# A nanobody against a Sel1 repeat-containing protein

The binder covers a mostly helical surface of a Sel1 repeat-containing protein from Pseudoduganella namucuonensis, where aliphatic and aromatic side chains lie among charged ones. All structures and effects described here are computed, not measured.

Target: MFSVYSIQTANAAQWSTTTGTMYSWEDAYRHCANMRAAGRSDWRLPTALELNDRYKNSMSKPAWNPNGSQIDWLWSISKKDGGPYFLVNVNNGARSWDNNRRAFLTCVSDSTIDPNSWLEDADGAKKIKDWARVVKIIAPEAKKNNPEALVFLGKLTFDGTGVQKNEDEAFKLYMAAAKQGQAIGQLSIAALYELGRGTGKDIKSAIYWYEKAAAQNEPGAADAAARLRNAR

Starting nanobody (VHH): QVQLVESGGGLVQPGGSLRLSCAASRSPLFFFDMGWYRQAPGKERESVASHYSFLGTDYADSVKGRFTISRDNAKNTVYLQMNSLKPEDTAVYYCTTGLKGRPDGSWGQGTQVTVSS

In silico complex, binder last:
């Protein structure tokens, strides 16, 4: 595809025009998630890292709104310590976390600047209870065998949340995570063997997987293994 | 199926606190999404608090900031800490794995909470 004489960076992020409209965080999230522009359907609110990177690498700052308002604070999908969402100031790169306000937005598509963006995007979709979007975000990551995405998708598939309920498929997803040492996957597989759901009931296998999770200090795992051994 | 037993209800003054407990048996608690619903006389059952495995917690707007759901996997028990209680919190409280209207969920027998001066 490329000649020997050219090298392109893989970062081809595209950004929407910042408008003079202010949004609540939830409305900003929905706005970007629903955007269909430039032949793309993967638009989202950016992470705080992505916004800070754009500020750092921009040759020009967002202009004043021509009708007399200044664009300043933009919403992100990144949380401060698991709590309020960060806002980033386009004029100086500062961060704030005052969520009792409305703020501006810009949407991003096809960004590789933040490799963990899918986690924060999925958490945002979960907050607005858009389970179909949660599945849309995490399914590609599960296909890449990411253990956190496998557990997440396994749970949604077991319950039929945002995707058709399928306990056999959920078992396979949890098992793929468990084999990689993911503790919640190990607990889940153990429980599925104990209950005979998504697989045949198998107390010996349940004990094995509870003990794997217990070795990782997962709460309740050691007690579950002991309970099953003592019921012999 | 999981068997659920609630306790900790009673009579309390407005502004008081209660802690409800829900003990689970016959199945590991950590595998299930767990929640508390309540039903006042003549009203429909409503969600109060939910603990979704791996997905966090959710609260009804009327109790947010006052109620806290938690679980102790070692004791196979889920809790509802209720602070700053109001007369409108008076209801029978149920522990359940039947979140999101799941027909395969289990329900406890309920425990009465009465907030009255």
């Amino acid at each position: 595809m490329f000649s020997v004489y050219s090298i392109q960076t893989a970062n081809a992020a595209q950004w929407s025009t910042t408008t003079g409209t202010m949004y609540s965080w939830e409305d900003a999230y929905r706005h970007c998630a629903n955007m269909r522009a430039a032949g793309r359907s993967d638009w989202r609110l950016p992470t705080a890292l992505e916004l800070n990177d754009r500020y750092k690498n921009s040759m020009s700052k967002p202009a004043w709104n021509p009708n007399g308002s200044q664009i300043d604070w933009l919403w992100s999908i990144s949380k401060k310590d698991g709590g309020p969402y960060f806002l980033v100031n386009v004029n100086n790169g500062a961060r704030s976390w005052d969520n009792n306000r409305r703020a501006f937005l810009t949407c991003v598509s096809d960004s590789t600047i933040d490799p963990n963006s899918w986690l924060e995007d999925a958490d945002g979709a979960k907050k607005i209870k858009d389970w179909a979007r949660v599945v849309k975000i995490i399914a590609p990551e599960a296909k890449k065998n990411n253990p956190e995405a496998l557990v997440f998708l396994g749970k949604l598939t077991f319950d039929g949340t945002g995707v058709q309920k399928n306990e056999d498929e959920a078992f396979k997803l949890y098992m793929a995570a468990a084999k990689q040492g993911q503790a919640i996957g190990q607990l889940s597989i153990a429980a599925l063997y104990e209950l005979g759901r998504g697989t045949g009931k198998d107390i010996k296998s349940a004990i094995y997987w509870y003990e794997k999770a217990a070795a990782q200090n997962e709460p309740g795992a050691a007690d579950a293994a002991a309970r099953l051994r003592n019921a012999r | 199926q999981v068997q659920l037993v609630e306790s900790g209800g009673g009579l309390v003054q407005p502004g008081g606190s209660l802690r409800l407990s829900c003990a689970a048996s016959r199945s590991p608690l950590f595998f299930f999404d767990m929640g508390w619903y309540r039903q006042a006389p003549g009203k429909e059952r409503e969600s109060v608090a939910s603990h979704y495995s791996f997905l966090g917690t959710d609260y009804a707007d009327s109790v947010k900031g006052r109620f806290t759901i938690s679980r102790d996997n070692a004791k196979n028990t889920v809790y509802l800490q209720m602070n700053s209680l109001k007369p409108e919190d008076t209801a029978v409280y149920y522990c359940t794995t039947g979140l999101k209207g799941r027909p395969d969920g289990s329900w406890g027998q309920g425990t009465q909470v009465t907030v009255s001066s």

Numbering is sequential along each chain and follows no antibody scheme. Each variant is made from, and compared with, the parent sequence, meaning the best design up to that point.

## CDR2 and the target's lysines

D58->S removes a CDR2 carboxylate that forms a salt bridge with target loop residue K129. The variant is a much poorer predicted binder. It cannot be placed reliably on the target, probably because a neutral hydroxyl is no substitute for the charge pair.

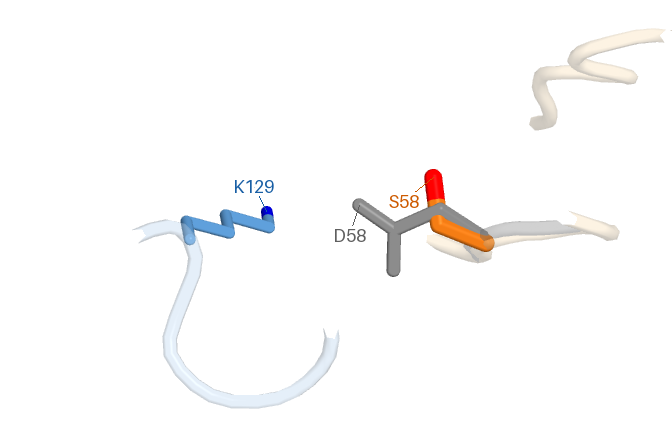
D58->S overlaid on the parent's pose near target K129, with the old side chain in gray, the new one in orange and target residues in blue. In every panel, a dashed line is a polar contact in that particular model; the text follows the consensus of the predictions, so the two can differ.

L55->T shortens a leucine that rests against target F152 and hydrogen-bonds through its backbone to target K126. This is predicted to destabilize the complex severely. The binding mode becomes uncertain, suggesting that the small, polar threonine cannot supply leucine's hydrophobic contact.

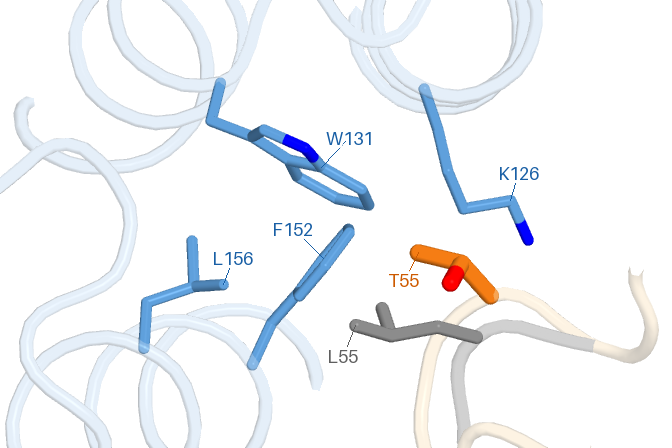
L55->T overlaid on the parent's pose, with target K126, W131, F152 and L156.

## CDR1 on the helices

P28->Y puts a large aromatic residue in place of a proline that lies against target E194. The variant underperforms in silico. No dependable pose emerges; tyrosine may be too bulky, or the loop may need proline's rigidity.

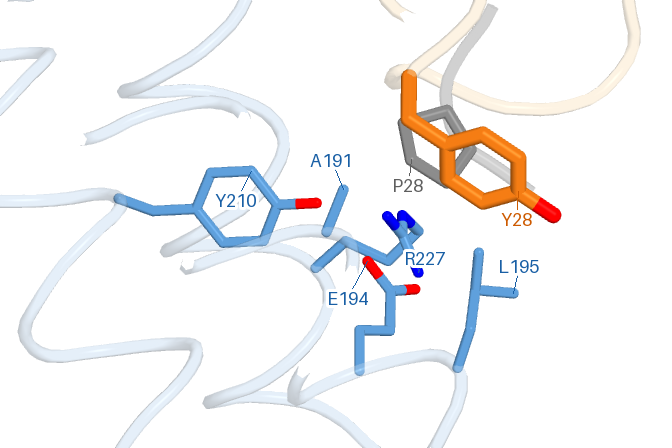
P28->Y with target A191, E194, L195, Y210 and R227.

F30->H changes a ring that contacts target L187, A191 and Y210. The variant is a better predicted binder and becomes the parent sequence. Histidine gives up A191, stays against L187 and Y210, and adds a hydrogen bond to Y210. The gain plausibly comes from a ring that both fills the site and offers the tyrosine a polar partner.

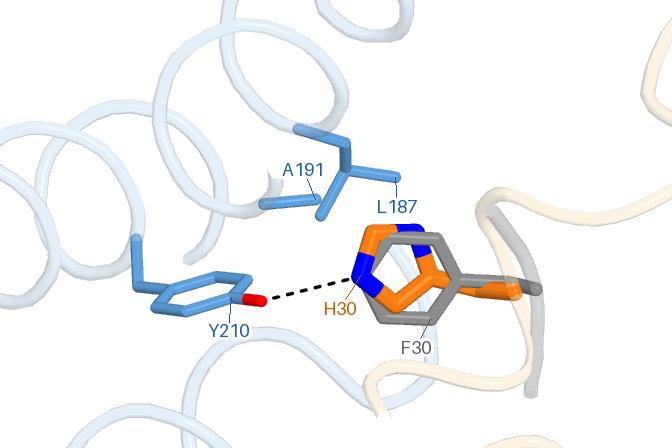
F30->H with target L187, A191 and Y210.

## The CDR3 contact with target R197

D104->Y replaces the aspartate that pairs with target loop residue R197. A large destabilization of the complex is predicted. The nanobody's position is no longer well defined, consistent with an uncharged ring failing to make up for the salt bridge.

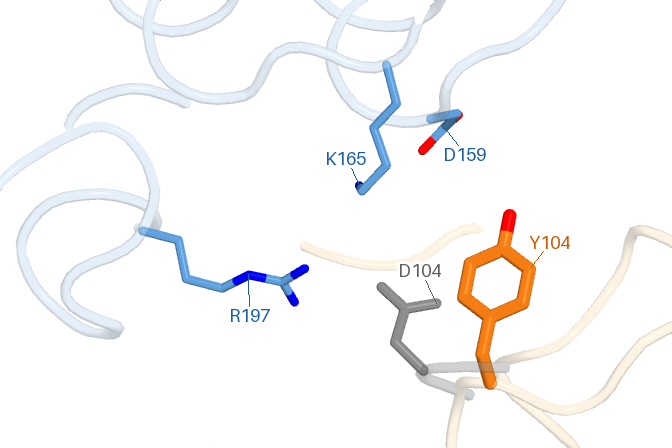
D104->Y overlaid on the parent's pose, with target D159, K165 and R197.

## CDR1 and CDR2 around target F152 to F158

F31->M exchanges a CDR1 ring, nestled among target F158, Y174, S188, A191 and L192, for a flexible chain. The variant falls far below its parent in silico. It has no trustworthy pose, which suggests that hydrophobicity alone does not satisfy this pocket.

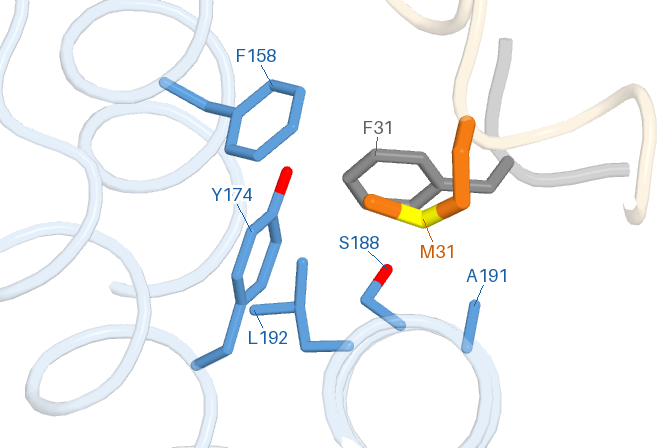
F31->M with target F158, Y174, S188, A191 and L192.

L55->I substitutes an isomer for the leucine, which in the current parent touches target F152 and K155 and retains its backbone bond to K126. The result is a far poorer predicted binder. Its placement is unresolved. Since size and hydrophobicity are preserved, branching next to the backbone may spoil the fit or the loop's shape.

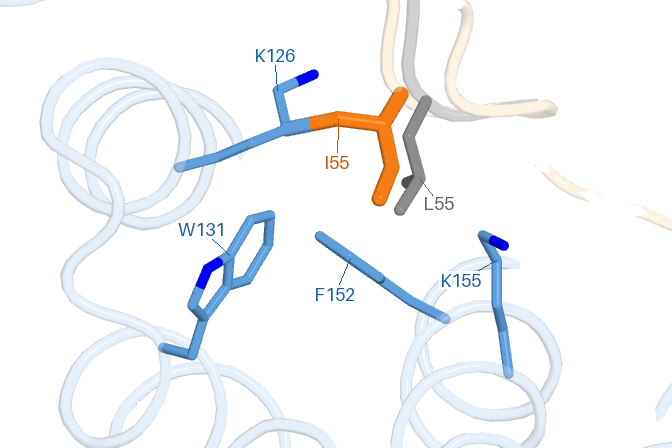
L55->I with target K126, W131, F152 and K155.

D33->E lengthens a CDR1 acid that forms a salt bridge with target K155 while sitting near the like charge of target D159. The replacement is predicted to destabilize the complex greatly. No reliable arrangement is found. The extra methylene may misalign the carboxylate with K155 or push it toward D159.

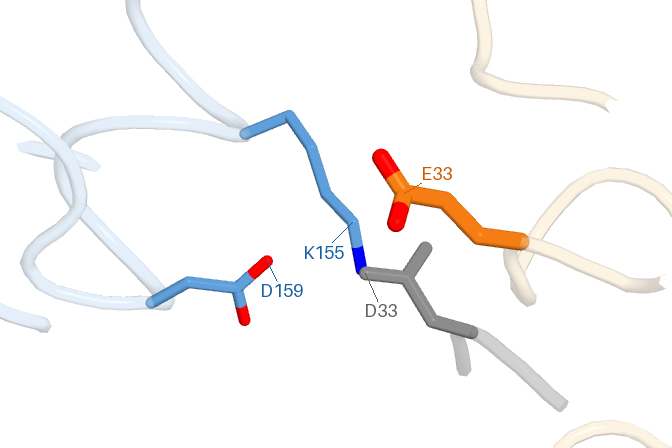
D33->E with target K155 and D159.

L55->Q introduces an amide where leucine meets target F152 and K155 and its backbone bonds to K126. This variant underperforms badly in silico. The pose is uncertain, and a polar tip is probably ill suited to the face of F152.

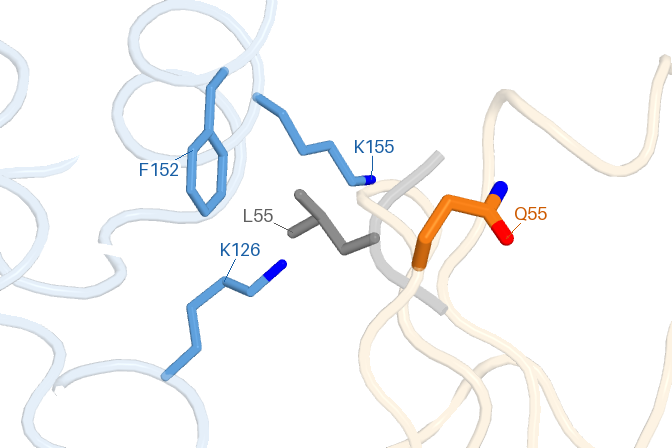
L55->Q with target K126, F152 and K155.

F31->I places a branched aliphatic residue in the pocket where phenylalanine contacts target F158, Y174, S188, A191 and L192. The variant is a poorer predicted binder. Isoleucine keeps F158, A191 and L192 but not Y174 or S188, so it appears to fill the pocket incompletely. Elsewhere, binder P28 loses contact with target A191, and binder F54 with target K155.

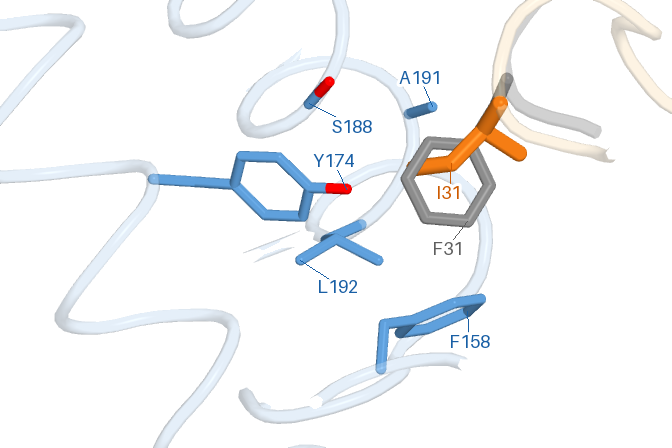
F31->I with target F158, Y174, S188, A191 and L192.

F31->L sets leucine in the same phenylalanine pocket. It is predicted to destabilize the complex. Leucine also reaches target F158, A191 and L192 while missing Y174 and S188, and the hydrogen bond from binder H30 to target Y210 disappears. Together, the replacements at position 31 suggest a need for the ring's breadth and rigidity.

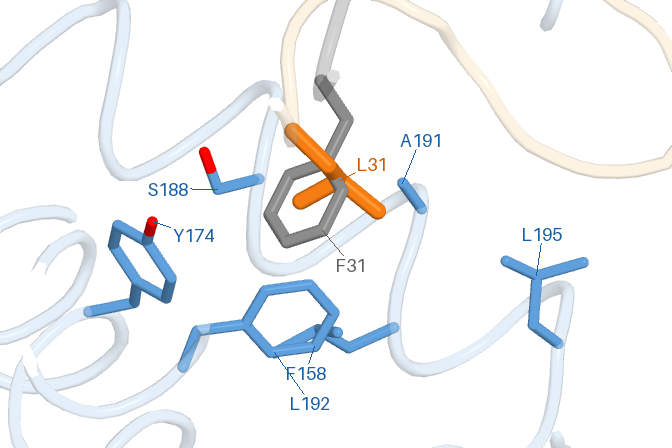
F31->L with target F158, Y174, S188, A191, L192 and L195.

L55->G removes the side chain lying against target F152 and K155, at the residue whose backbone bonds to K126. Predicted binding is much poorer. Again the nanobody has no settled position. Threonine, isoleucine, glutamine and glycine could all in principle make the backbone bond, so leucine's particular shape and nonpolar surface seem to be what matters.

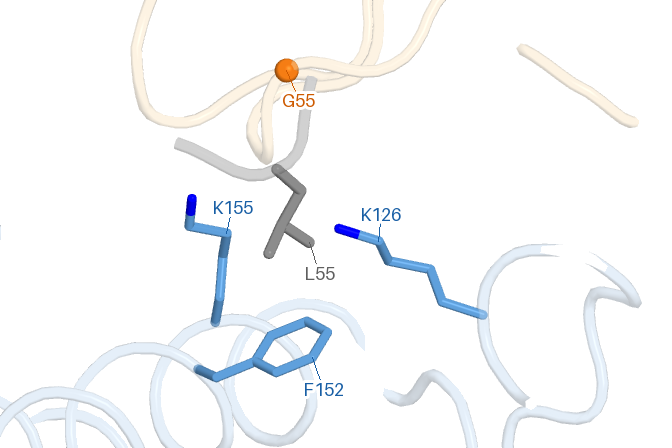
L55->G with target K126, F152 and K155.

## The CDR2 and CDR3 margins

Y52->L alters a CDR2 tyrosine that has no persistent contact with the target. The variant outperforms its parent in silico and is carried forward. Leucine only grazes target W131 and K155. A smaller residue may let the loop settle more comfortably, although such faint contacts do not establish a cause.

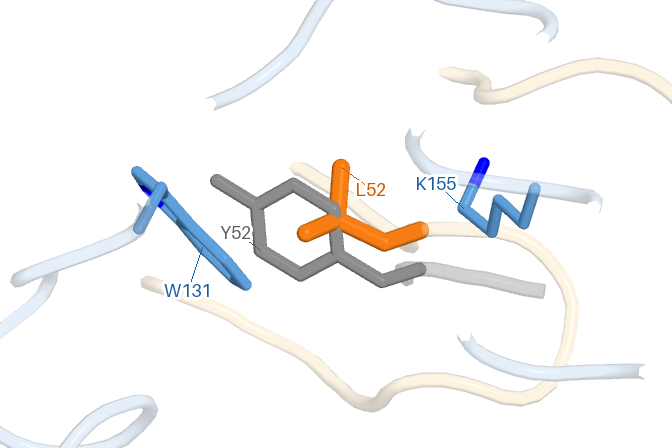
Y52->L with target W131 and K155.

D58->Y swaps the acidic partner of target K129 for an aromatic residue. The variant underperforms by a wide margin in silico. Its pose cannot be assigned with confidence. Small serine and large tyrosine fare alike here, pointing to their shared lack of negative charge.

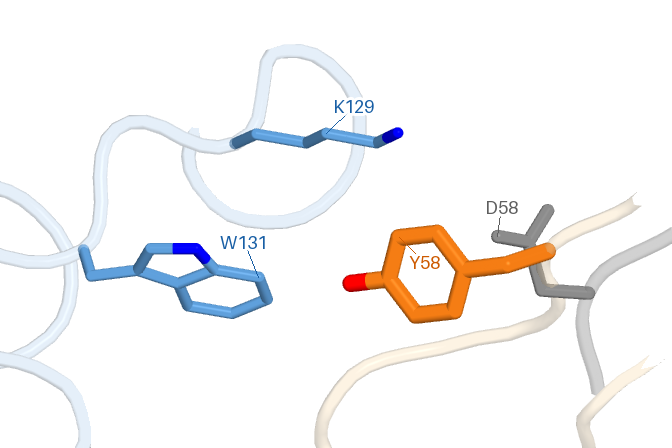
D58->Y with target K129 and W131.

K100->G deletes the side chain of a CDR3 lysine that makes no lasting target contact. The replacement is predicted to stabilize the complex and joins the parent sequence. Glycine makes no lasting contact either, so the contacts leave the gain unexplained. Greater backbone freedom, or less positive charge near a site with several basic residues, may contribute.

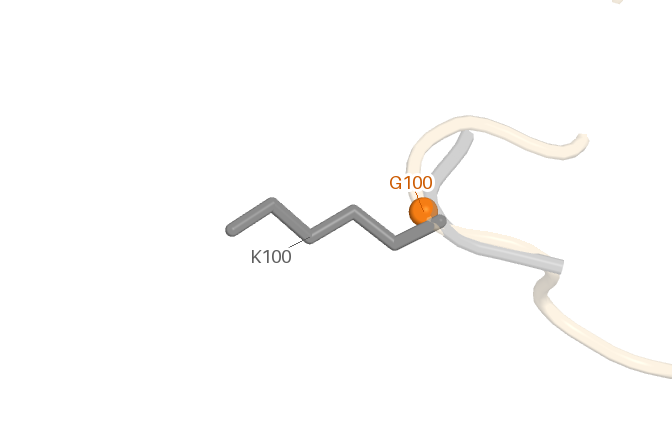
K100->G, with no target residue close enough to be drawn.

S53->G trims a CDR2 serine that just brushes target K155. The variant is a better predicted binder and is retained. Glycine has no consistent target contact, so any benefit is presumably indirect, perhaps through a loop conformation that suits neighboring binder residues F54 and L55.

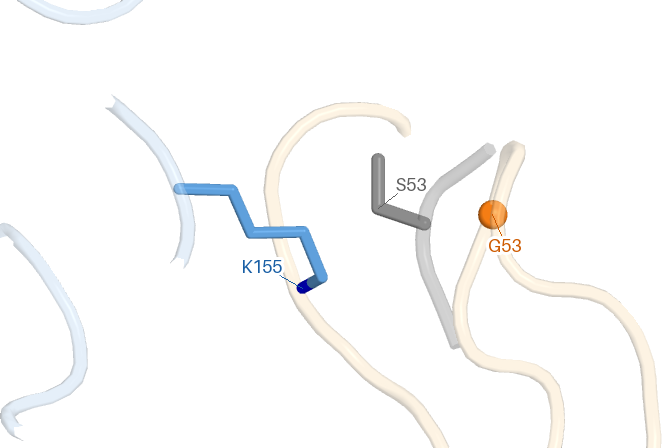
S53->G with target K155.

## The resulting complex

The best design carries F30->H/Y52->L/S53->G/K100->G. It is a far better predicted binder than the starting nanobody, and its interface is modelled with confidence.

Final sequence: QVQLVESGGGLVQPGGSLRLSCAASRSPLHFFDMGWYRQAPGKERESVASHLGFLGTDYADSVKGRFTISRDNAKNTVYLQMNSLKPEDTAVYYCTTGLGGRPDGSWGQGTQVTVSS

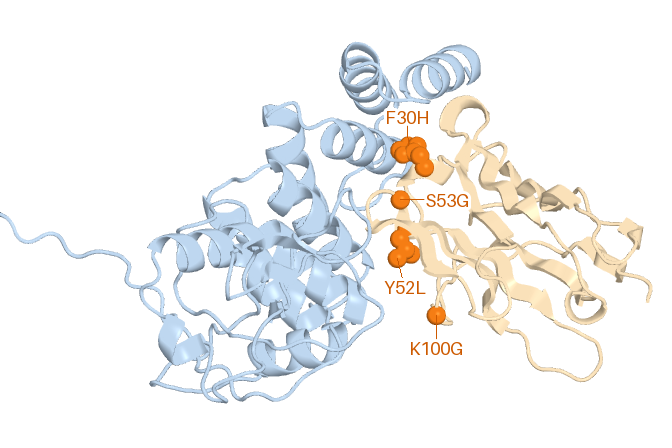
The whole final complex, with the target in pale blue, the binder in pale orange and side chains that differ from the start as orange spheres.

## What the target surface favors

The predictions favor closely fitted hydrophobic residues: phenylalanine at binder position 31, in the pocket lined by target F158, Y174, S188, A191 and L192, and leucine at 55, against target K126, F152 and K155. Histidine is preferred to phenylalanine at 30, where it hydrogen-bonds to target Y210, and proline to tyrosine at 28, beside target A191, E194 and L195. Binder F32 meets target L195, and binder F54 meets target V151, F152, K155 and I184, but neither is varied.

Around these contacts, the predictions favor aspartates at binder positions 33, 58 and 104, paired respectively with target K155, K129 and R197. Binder R102, also untested, pairs with target D159.

The changes to avoid are neutralizing 58 or 104, lengthening the acid at 33, removing the ring at 31 and replacing leucine at 55, even with its isomer. Where direct contact is sparse, the predictions favor smaller residues: leucine at 52 and glycine at 53 and 100.